Designing a Minibinder Against a WXG100 Family Type VII Secretion Target

The target is a WXG100 family type VII secretion target from Lachnospiraceae.

Target sequence: MMMDVHLKVTPEELKVKAEQVNGHLSALRQRFQSMEQSVNRSASYWQGEAGDMHRRDYQERKEGIGEIFRRLSEQVSDLQAIAANYQESERQVSEFLGDLPSDVIL

Starting design, a minibinder: DDDDDDDRRRRRRRKKKALKKALKKIKKIDKQVSQMAKFLRKLGPDFDDDDLAEIFELIFLIKKELRNAYDPVYELYKKQ

Co-folded model of the target and the binder:
């Protein structure tokens, strides 16, 4: 089922989207762990030079994948902080003025 | 009235800066997810097809959520 896209942005909507991205990143990391387990298990039934090269090839690529994950986690955490600061700033202004923020829809 | 105008102007500047930061970060995340996808396309046929299919589905979902966040934030940023 396709999620509906809201055309207006609230600080809460941005925070929700950042959290959704972070959740998908966590699931993605778990899937890479599953793939690594499959590669490691191949040692029990795939011996010899070709099998050794397959496992070595994964280990070399694993370092690159790990670096990409580290950078992604940092950037998503930064986005979550930006969204949280934006949400808190807009909430404080709304409470101070007592009115609906005039810029929320624009 | 002058105080109200100054408060509105400060609020707009703060809002515009926050939106710009969010846009930049969303684009950076999108670029890094695309780099991951490129890196994964170089994996040979020896890897588990079920794991790869799920991985690319998750990449698609991430890029969809990034677009869903980007477009409305960009429209709001333009109006500040």
């Amino acid at each position: 089922m396709m999620m509906d896209v809201h055309l207006k942005v609230t600080p809460e909507e941005l925070k929700v989207k950042a959290e959704q991205v972070n959740g998908h990143l966590s699931a993605l990391r778990q899937r890479f762990q599953s793939m690594e387990q499959s590669v490691n298990r191949s040692a029990s039934y795939w011996q010899g030079e070709a099998g050794d090269m397959h496992r070595r090839d994964y280990q070399e690529r694993k370092e690159g994948i790990g670096e990409i994950f580290r950078r992604l986690s940092e950037q998503v955490s930064d986005l979550q902080a930006i969204a949280a600061n934006y949400q808190e700033s807009e909430r404080q202004v709304s409470e101070f003025l007592g009115d609906l923020p005039s810029d929320v829809i624009l | 009235d002058d105080d109200d105008d100054d408060d509105r102007r400060r609020r707009r500047r703060r809002k515009k800066k926050a939106l710009k930061k969010a846009l930049k970060k969303i684009k950076k995340i999108d670029k890094q997810v695309s780099q991951m996808a490129k890196f994964l396309r170089k994996l040979g046929p020896d890897f588990d097809d079920d794991d790869l299919a799920e991985i690319f589905e998750l990449i698609f979902l991430i890029k969809k959520e990034l677009r869903n966040a980007y477009d409305p934030v960009y429209e709001l940023y333009k109006k500040q």

Nothing here is tested at the bench: every structure, and every effect on binding, is a model's prediction.

1. The first design carries two edits to the starting design, which serves as the first incumbent: Met36 to Ile in helix 1 and Ile55 to Phe in helix 2. Together they leave predicted binding about level, so the incumbent stays. Met36 sits against the target's Leu28, Phe32, Ile68 and Phe69; Ile keeps all of these and adds Leu72. Phe55 holds the same neighbors as Ile55, namely Leu28, Arg31, Phe32 and Met35. Each edit swaps one nonpolar side chain for another, which probably explains the small effect of the pair.

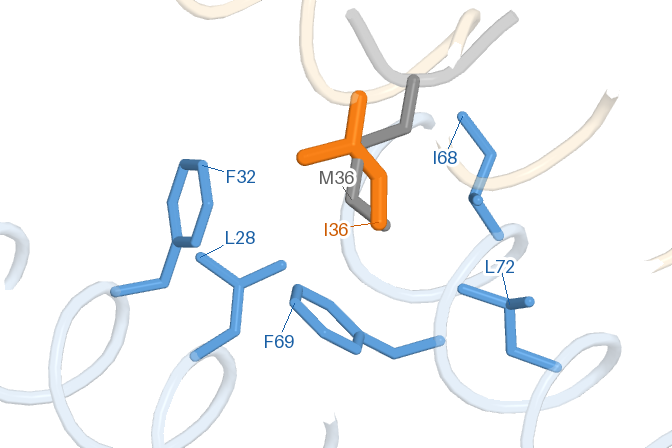
Met36 to Ile in the binder, with the old side chain in gray, the new one in orange and the target's Leu28, Phe32, Ile68, Phe69 and Leu72 in blue. Each close-up shows one of several predicted models, with close polar atoms joined by dashes; the text goes by what most predictions agree on, which may be fewer bonds.

2. Here Ile29 to Glu, in helix 1, is paired with Ile62 to Asn, in helix 2. The result is a large predicted loss, and neither edit is kept. In the incumbent, Ile29 lies against the target's Gln75, Val76 and Leu79, while Ile62 rests on His24. The model gives no reliable placement for the edited binder, so there are no new contacts to compare. A likely reason is that a charged and a polar side chain replace two greasy ones, but the pair cannot show which edit matters more.

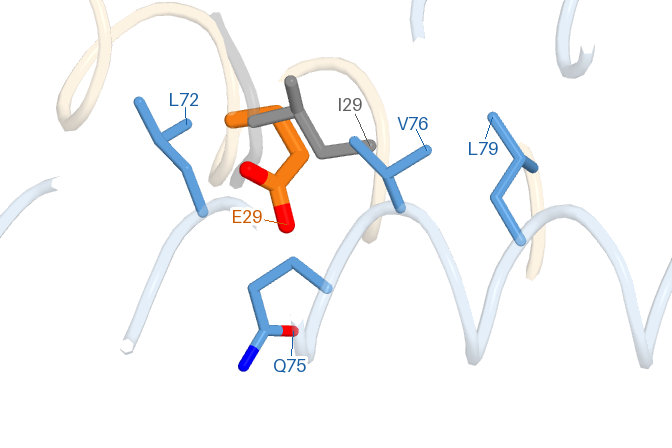
Ile29 to Glu, with the variant laid onto the earlier design's pose, near the target's Leu72, Gln75, Val76 and Leu79.

3. The edit is Arg8 to Lys, near the start of helix 1. By the model, this design is neither more nor less likely to bind than the incumbent, which remains in place. Arg8 has no lasting contact with the target, and Lys8 finds none either. The edit also preserves the positive charge, so little about the interface should change.

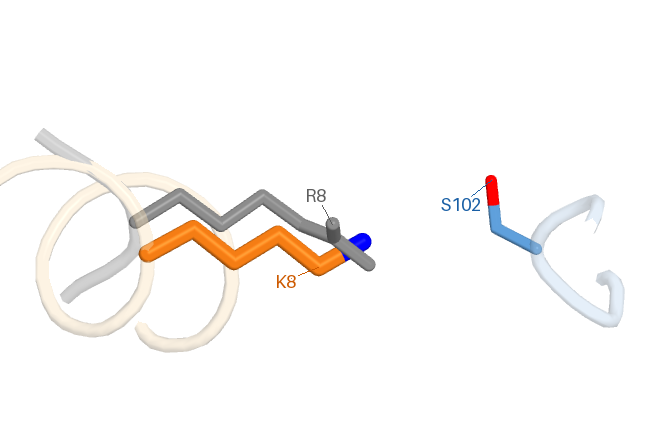
Arg8 to Lys in the binder, with the target's Ser102 drawn.

4. Leu61 to Ser changes helix 2 where it faces the target's His24. The edited design is a poorer predicted binder, by a plain margin, and the incumbent stays. Ser61 still touches His24, but it is smaller and more polar than Leu, so it probably offers less nonpolar surface there. Other changes appear as well: the binder's Asp51 loses its packing on the target's Ser34 and its side-chain hydrogen bond to the backbone of Met35, and the binder's Asp46 comes near Asp57, a like charge.

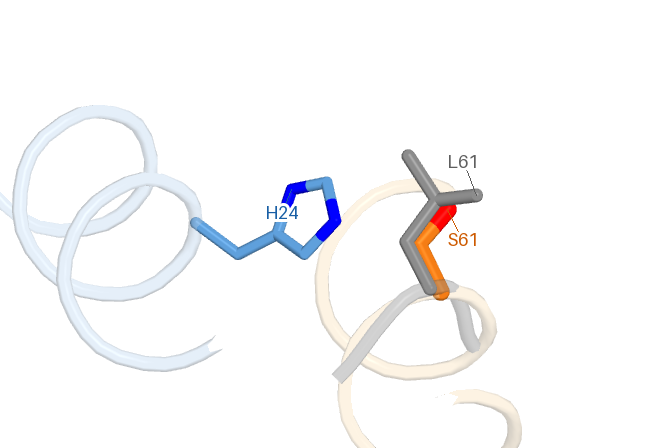
Leu61 to Ser in the binder, beside the target's His24.

5. Next comes Lys15 to Leu, in the first half of helix 1. Predicted binding holds steady, and the edit is not carried forward. Both side chains lie against the target's Tyr86, Lys with its carbon chain and Leu with a fully nonpolar surface. That shared contact may be why the exchange is neutral. In the Leu model, Asp51 again loses its packing on Ser34 and its hydrogen bond to the backbone of Met35, with no net penalty predicted.

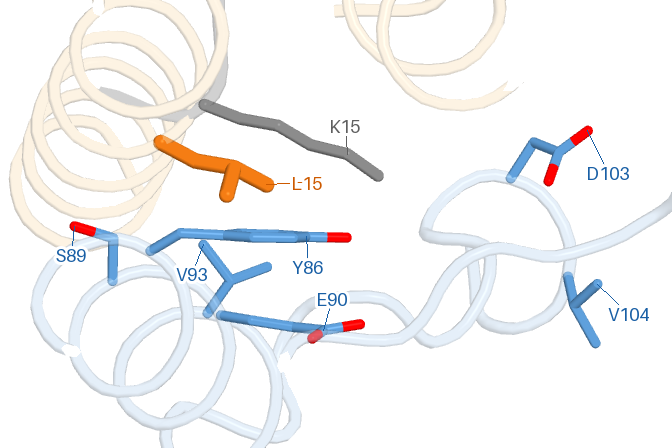
Lys15 to Leu in the binder, with the target's Tyr86, Ser89, Glu90, Val93, Asp103 and Val104.

6. Lys42 to Arg sits at the end of helix 1, close to the target's Arg61. The model sees no real difference from the incumbent, which stays. Lys42 makes only slight contact with Arg61, and Arg42 places another positive charge near it. Since both side chains are positive, the edit does nothing to improve the charge match, which fits the flat result. Asp51 also loses its packing on Ser34.

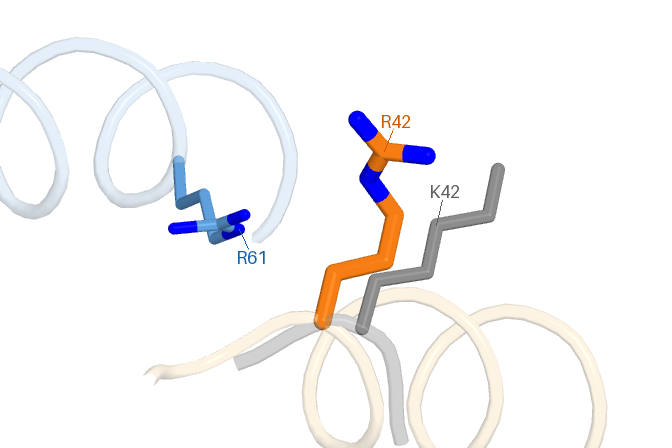
Lys42 to Arg in the binder, near the target's Arg61.

7. Two edits arrive together: Leu40 to Val in helix 1, and Leu76 to Tyr near the end of helix 2. The pair is predicted to bind about as well as the incumbent, so neither edit is adopted. Val40 keeps the contact with the target's Phe32. Leu76 only grazes Val9 and Tyr86, whereas Tyr76 settles against Val9. Meanwhile Asp51 gives up its hydrogen bonds to Ser34 and to the backbone of Met35. Gains and losses may offset each other, though the contacts do not settle the matter.

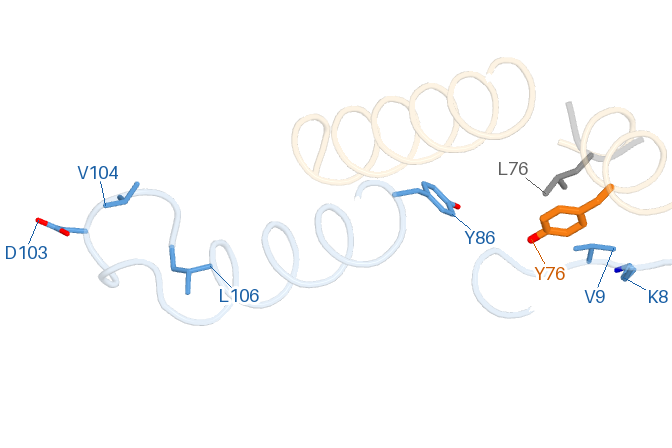
Leu76 to Tyr in the binder, with the target's Lys8, Val9, Tyr86, Asp103, Val104 and Leu106.

8. Met36 to Gln returns to the position in helix 1 that faces Leu28, Phe32, Ile68 and Phe69. This single edit is predicted to destabilize the complex severely, and the incumbent stands. Gln36 keeps only Ile68 from that group, and the whole binder moves in the model. Lys15 loses Tyr86, Lys21 loses Ile82, and Lys25 loses its hydrogen bond to Gln75. The probable cause is polarity: Gln is similar in length to Met but poorly suited to a nonpolar pocket.

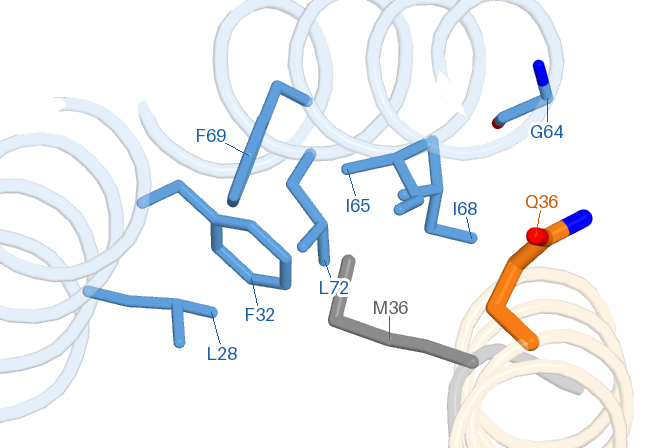
Met36 to Gln in the binder, with the target's Leu28, Phe32, Gly64, Ile65, Ile68, Phe69 and Leu72.

9. Another design alters the same position, with Met36 to Tyr and Lys15 to Asn, both in helix 1. It is far less likely to bind, by the model, and is set aside. Tyr36 retains Ile68 but not Leu28, Phe32 or Phe69, while Asn15 trades its place against Tyr86 for a faint touch on Asn85. The binder shifts, and Arg11 also loses Val93. Tyr may be too bulky, or its hydroxyl too polar, for the space Met fills, but Asn15 could share the blame.

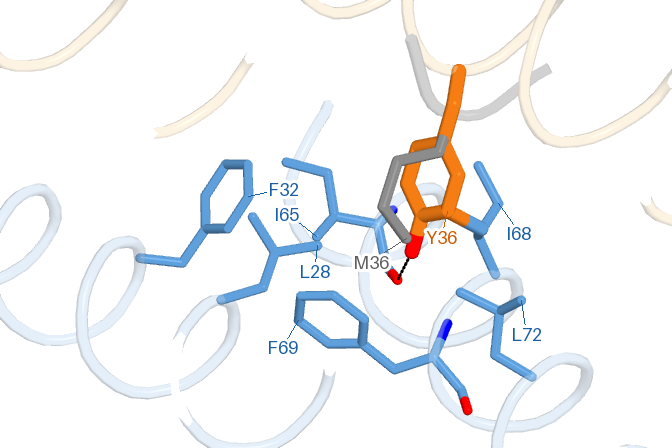
Met36 to Tyr in the binder, with the target's Leu28, Phe32, Ile65, Ile68, Phe69 and Leu72.

10. Glu65 to Lys reverses a charge in helix 2. Despite that, no clear change in binding is predicted, and the incumbent is retained. Glu65 forms a salt bridge with the target's Lys17 and packs on Gln20. Lys65 keeps the Gln20 contact but cannot pair with Lys17, because both are positive. The salt bridge seems to contribute little overall, perhaps because it lies in a solvent-exposed spot.

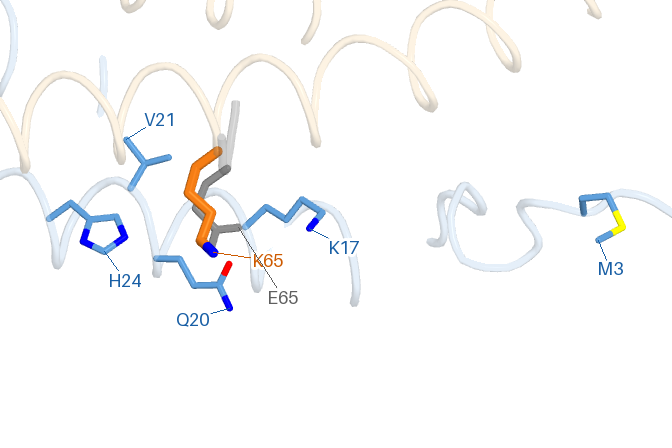
Glu65 to Lys in the binder, with the target's Met3, Lys17, Gln20, Val21 and His24.

11. This design combines Arg11 to His, in helix 1, with Asn68 to Leu, in helix 2. It is a better predicted binder, so both edits are carried forward and it becomes the incumbent. Arg11 packs on the target's Val93; His11 keeps that contact and adds packing and a hydrogen bond to Glu90. Position 68 only brushes Lys17, before and after. The new contacts point toward His11 as the likelier source of the gain, but neither edit is tested alone.

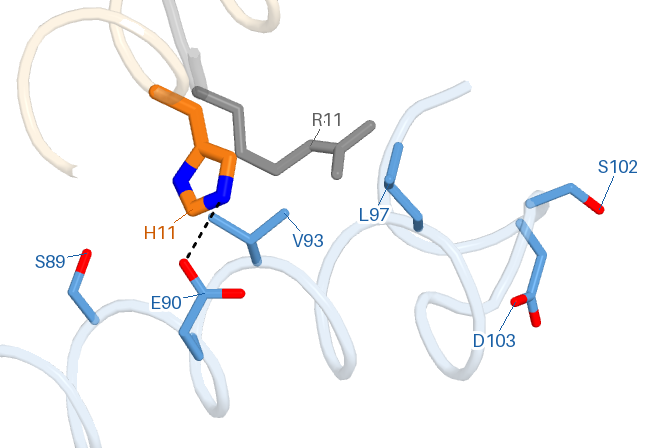
Arg11 to His in the binder, with the target's Ser89, Glu90, Val93, Leu97, Ser102 and Asp103.

12. Gln32 to Val lies in the middle of helix 1. Measured against the new incumbent, it brings neither a predicted gain nor a predicted loss, and Gln32 stays. Both side chains pack on the target's Arg71 and Leu72. Val suits Leu72 but offers nothing polar to Arg71, so the exchange may balance out. Nearby, the binder's Gln35 gains a hydrogen bond to Arg71, while Lys28 brings a like charge close to it.

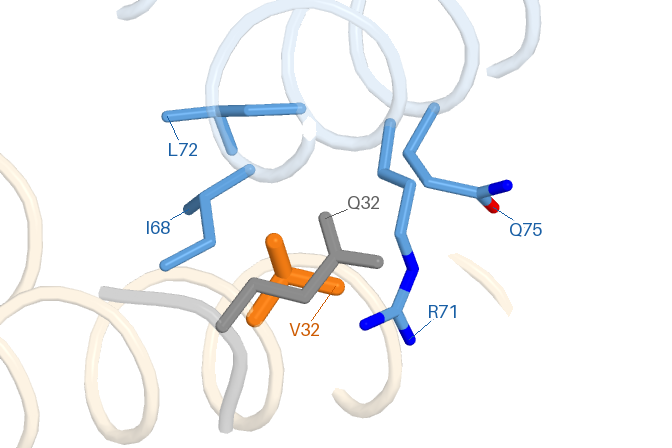
Gln32 to Val in the binder, with the target's Ile68, Arg71, Leu72 and Gln75.

13. Asp7 to Met and Ala18 to Ile both fall in the first half of helix 1. With them the model predicts a clear gain, and the design replaces the incumbent. Asp7 hardly meets the target's Phe96, whereas Met7 packs on it. Ala18 already touches Tyr86, and the larger Ile18 reaches Asn85 too. Asp4 and Arg14 also pick up contacts, with Leu97 and Ser89. Added nonpolar surface is a reasonable explanation, but the credit belongs to the pair.

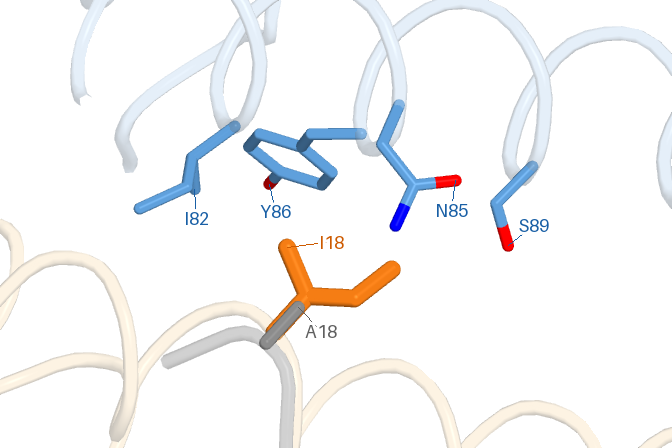
Ala18 to Ile in the binder, with the target's Ile82, Asn85, Tyr86 and Ser89.

14. Phe39 to Glu puts a negative charge near the end of helix 1. The edit is predicted to stabilize the complex by a plain margin, and it is carried forward in a new incumbent. Phe39 packs on the target's Gly64 and Ile68; Glu39 gives up both and forms a salt bridge with Arg61. Opposite charges are the likely reason. Some contacts are lost elsewhere, including Phe47 on Val39, while Leu43 gains one with Asp57.

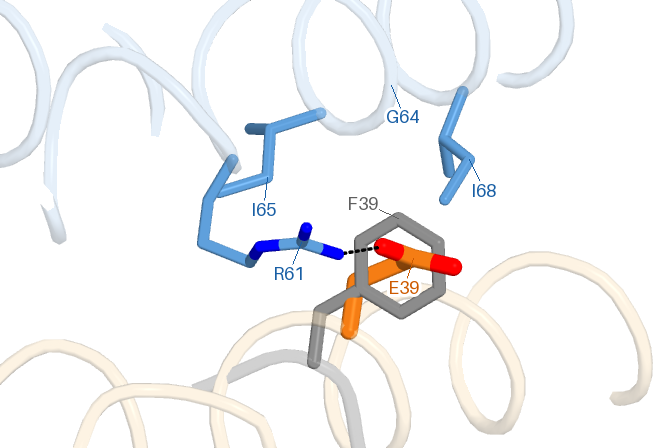
Phe39 to Glu in the binder, with the target's Arg61, Gly64, Ile65 and Ile68.

15. Ile62 to Asn appears again, now with Ala69 to Asp, also in helix 2. The predicted loss is large, and the incumbent stays. Ile62 leaves His24 and Ala69 leaves Lys17, with no steady contact replacing either. The binder shifts: Met36 loses Phe32 and Lys25 loses Gln75 and Leu79. Polar Asn probably suits the Ile62 site badly, but both designs that contain it also carry another edit, so its own share is unknown.

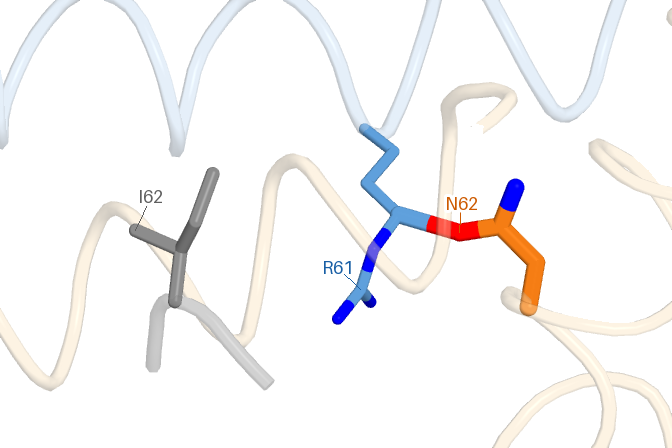
Ile62 to Asn, with the old binder laid onto the new pose and the target's Arg61 drawn.

16. The edit is Asp48 to Tyr, in the loop between the helices. Predicted binding is essentially unchanged, and Asp48 is kept. Both side chains only skim the target's His54, so a larger aromatic ring gains no real foothold. Glu65 loses its salt bridge with Lys17 in this model, again without a predicted cost.

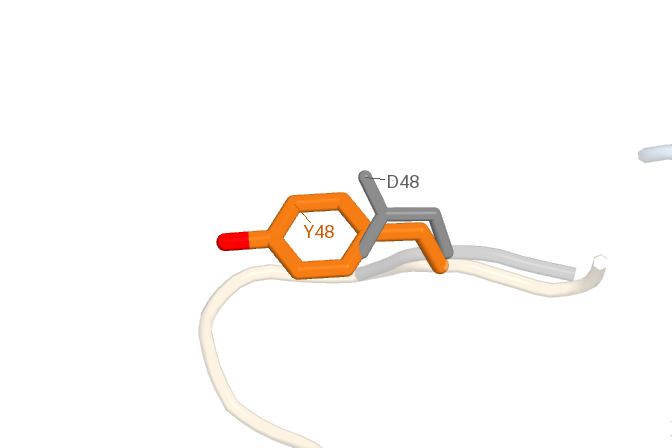
Asp48 to Tyr in the binder, with no target residue close enough to be drawn.

The last incumbent is the overall best. It carries Asp7 to Met, Arg11 to His, Ala18 to Ile, Phe39 to Glu and Asn68 to Leu, and it is predicted to bind far better than the starting design.

Final design: DDDDDDMRRRHRRRKKKILKKALKKIKKIDKQVSQMAKELRKLGPDFDDDDLAEIFELIFLIKKELRLAYDPVYELYKKQ

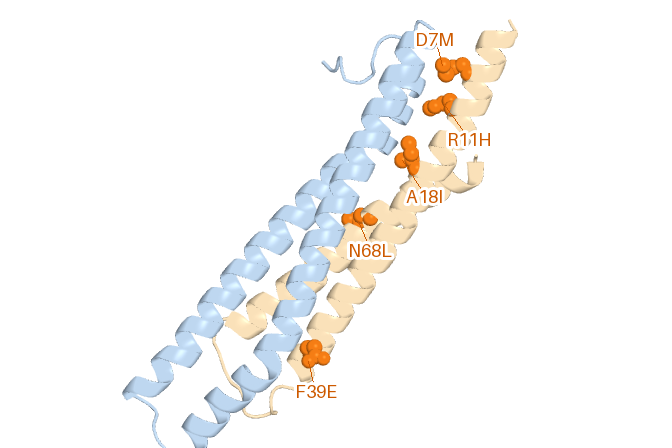
The whole final complex, with the target in pale blue, the binder in pale orange and the side chains that differ from the start as orange spheres.

What this target wants from a binder, so far as the predictions show, is two helices with a nonpolar core and well-placed charges at the edges. Position 36 matters most clearly. It favors a nonpolar side chain against Leu28, Phe32, Ile68 and Phe69: Met serves well, Ile is tolerated alongside Phe55, and Gln is very costly. Tyr also fares badly, though only in company with Asn15. Position 61 favors Leu over Ser near His24. Positions 29 and 62 are best left as Ile, with the caution that their polar replacements are seen only in pairs.

Toward the start of helix 1, the predictions favor Met7 near Phe96 and Ile18 against Tyr86, as a pair, and His11 beside Glu90 and Val93, in company with Leu68. At position 39, an acidic side chain facing Arg61 is preferred to Phe. Asp51 and Glu54 near Arg31, and Lys25 near Asp78, also match opposite charges, but no edit tests them directly.

Other places are forgiving. Lys or Arg at 8 and 42, Lys or Leu at 15, Gln or Val at 32, Asp or Tyr at 48, and even Glu or Lys at 65 give similar predictions. The main thing to avoid is a polar or charged side chain where the target offers a greasy surface; a charge is better spent where an opposite one waits.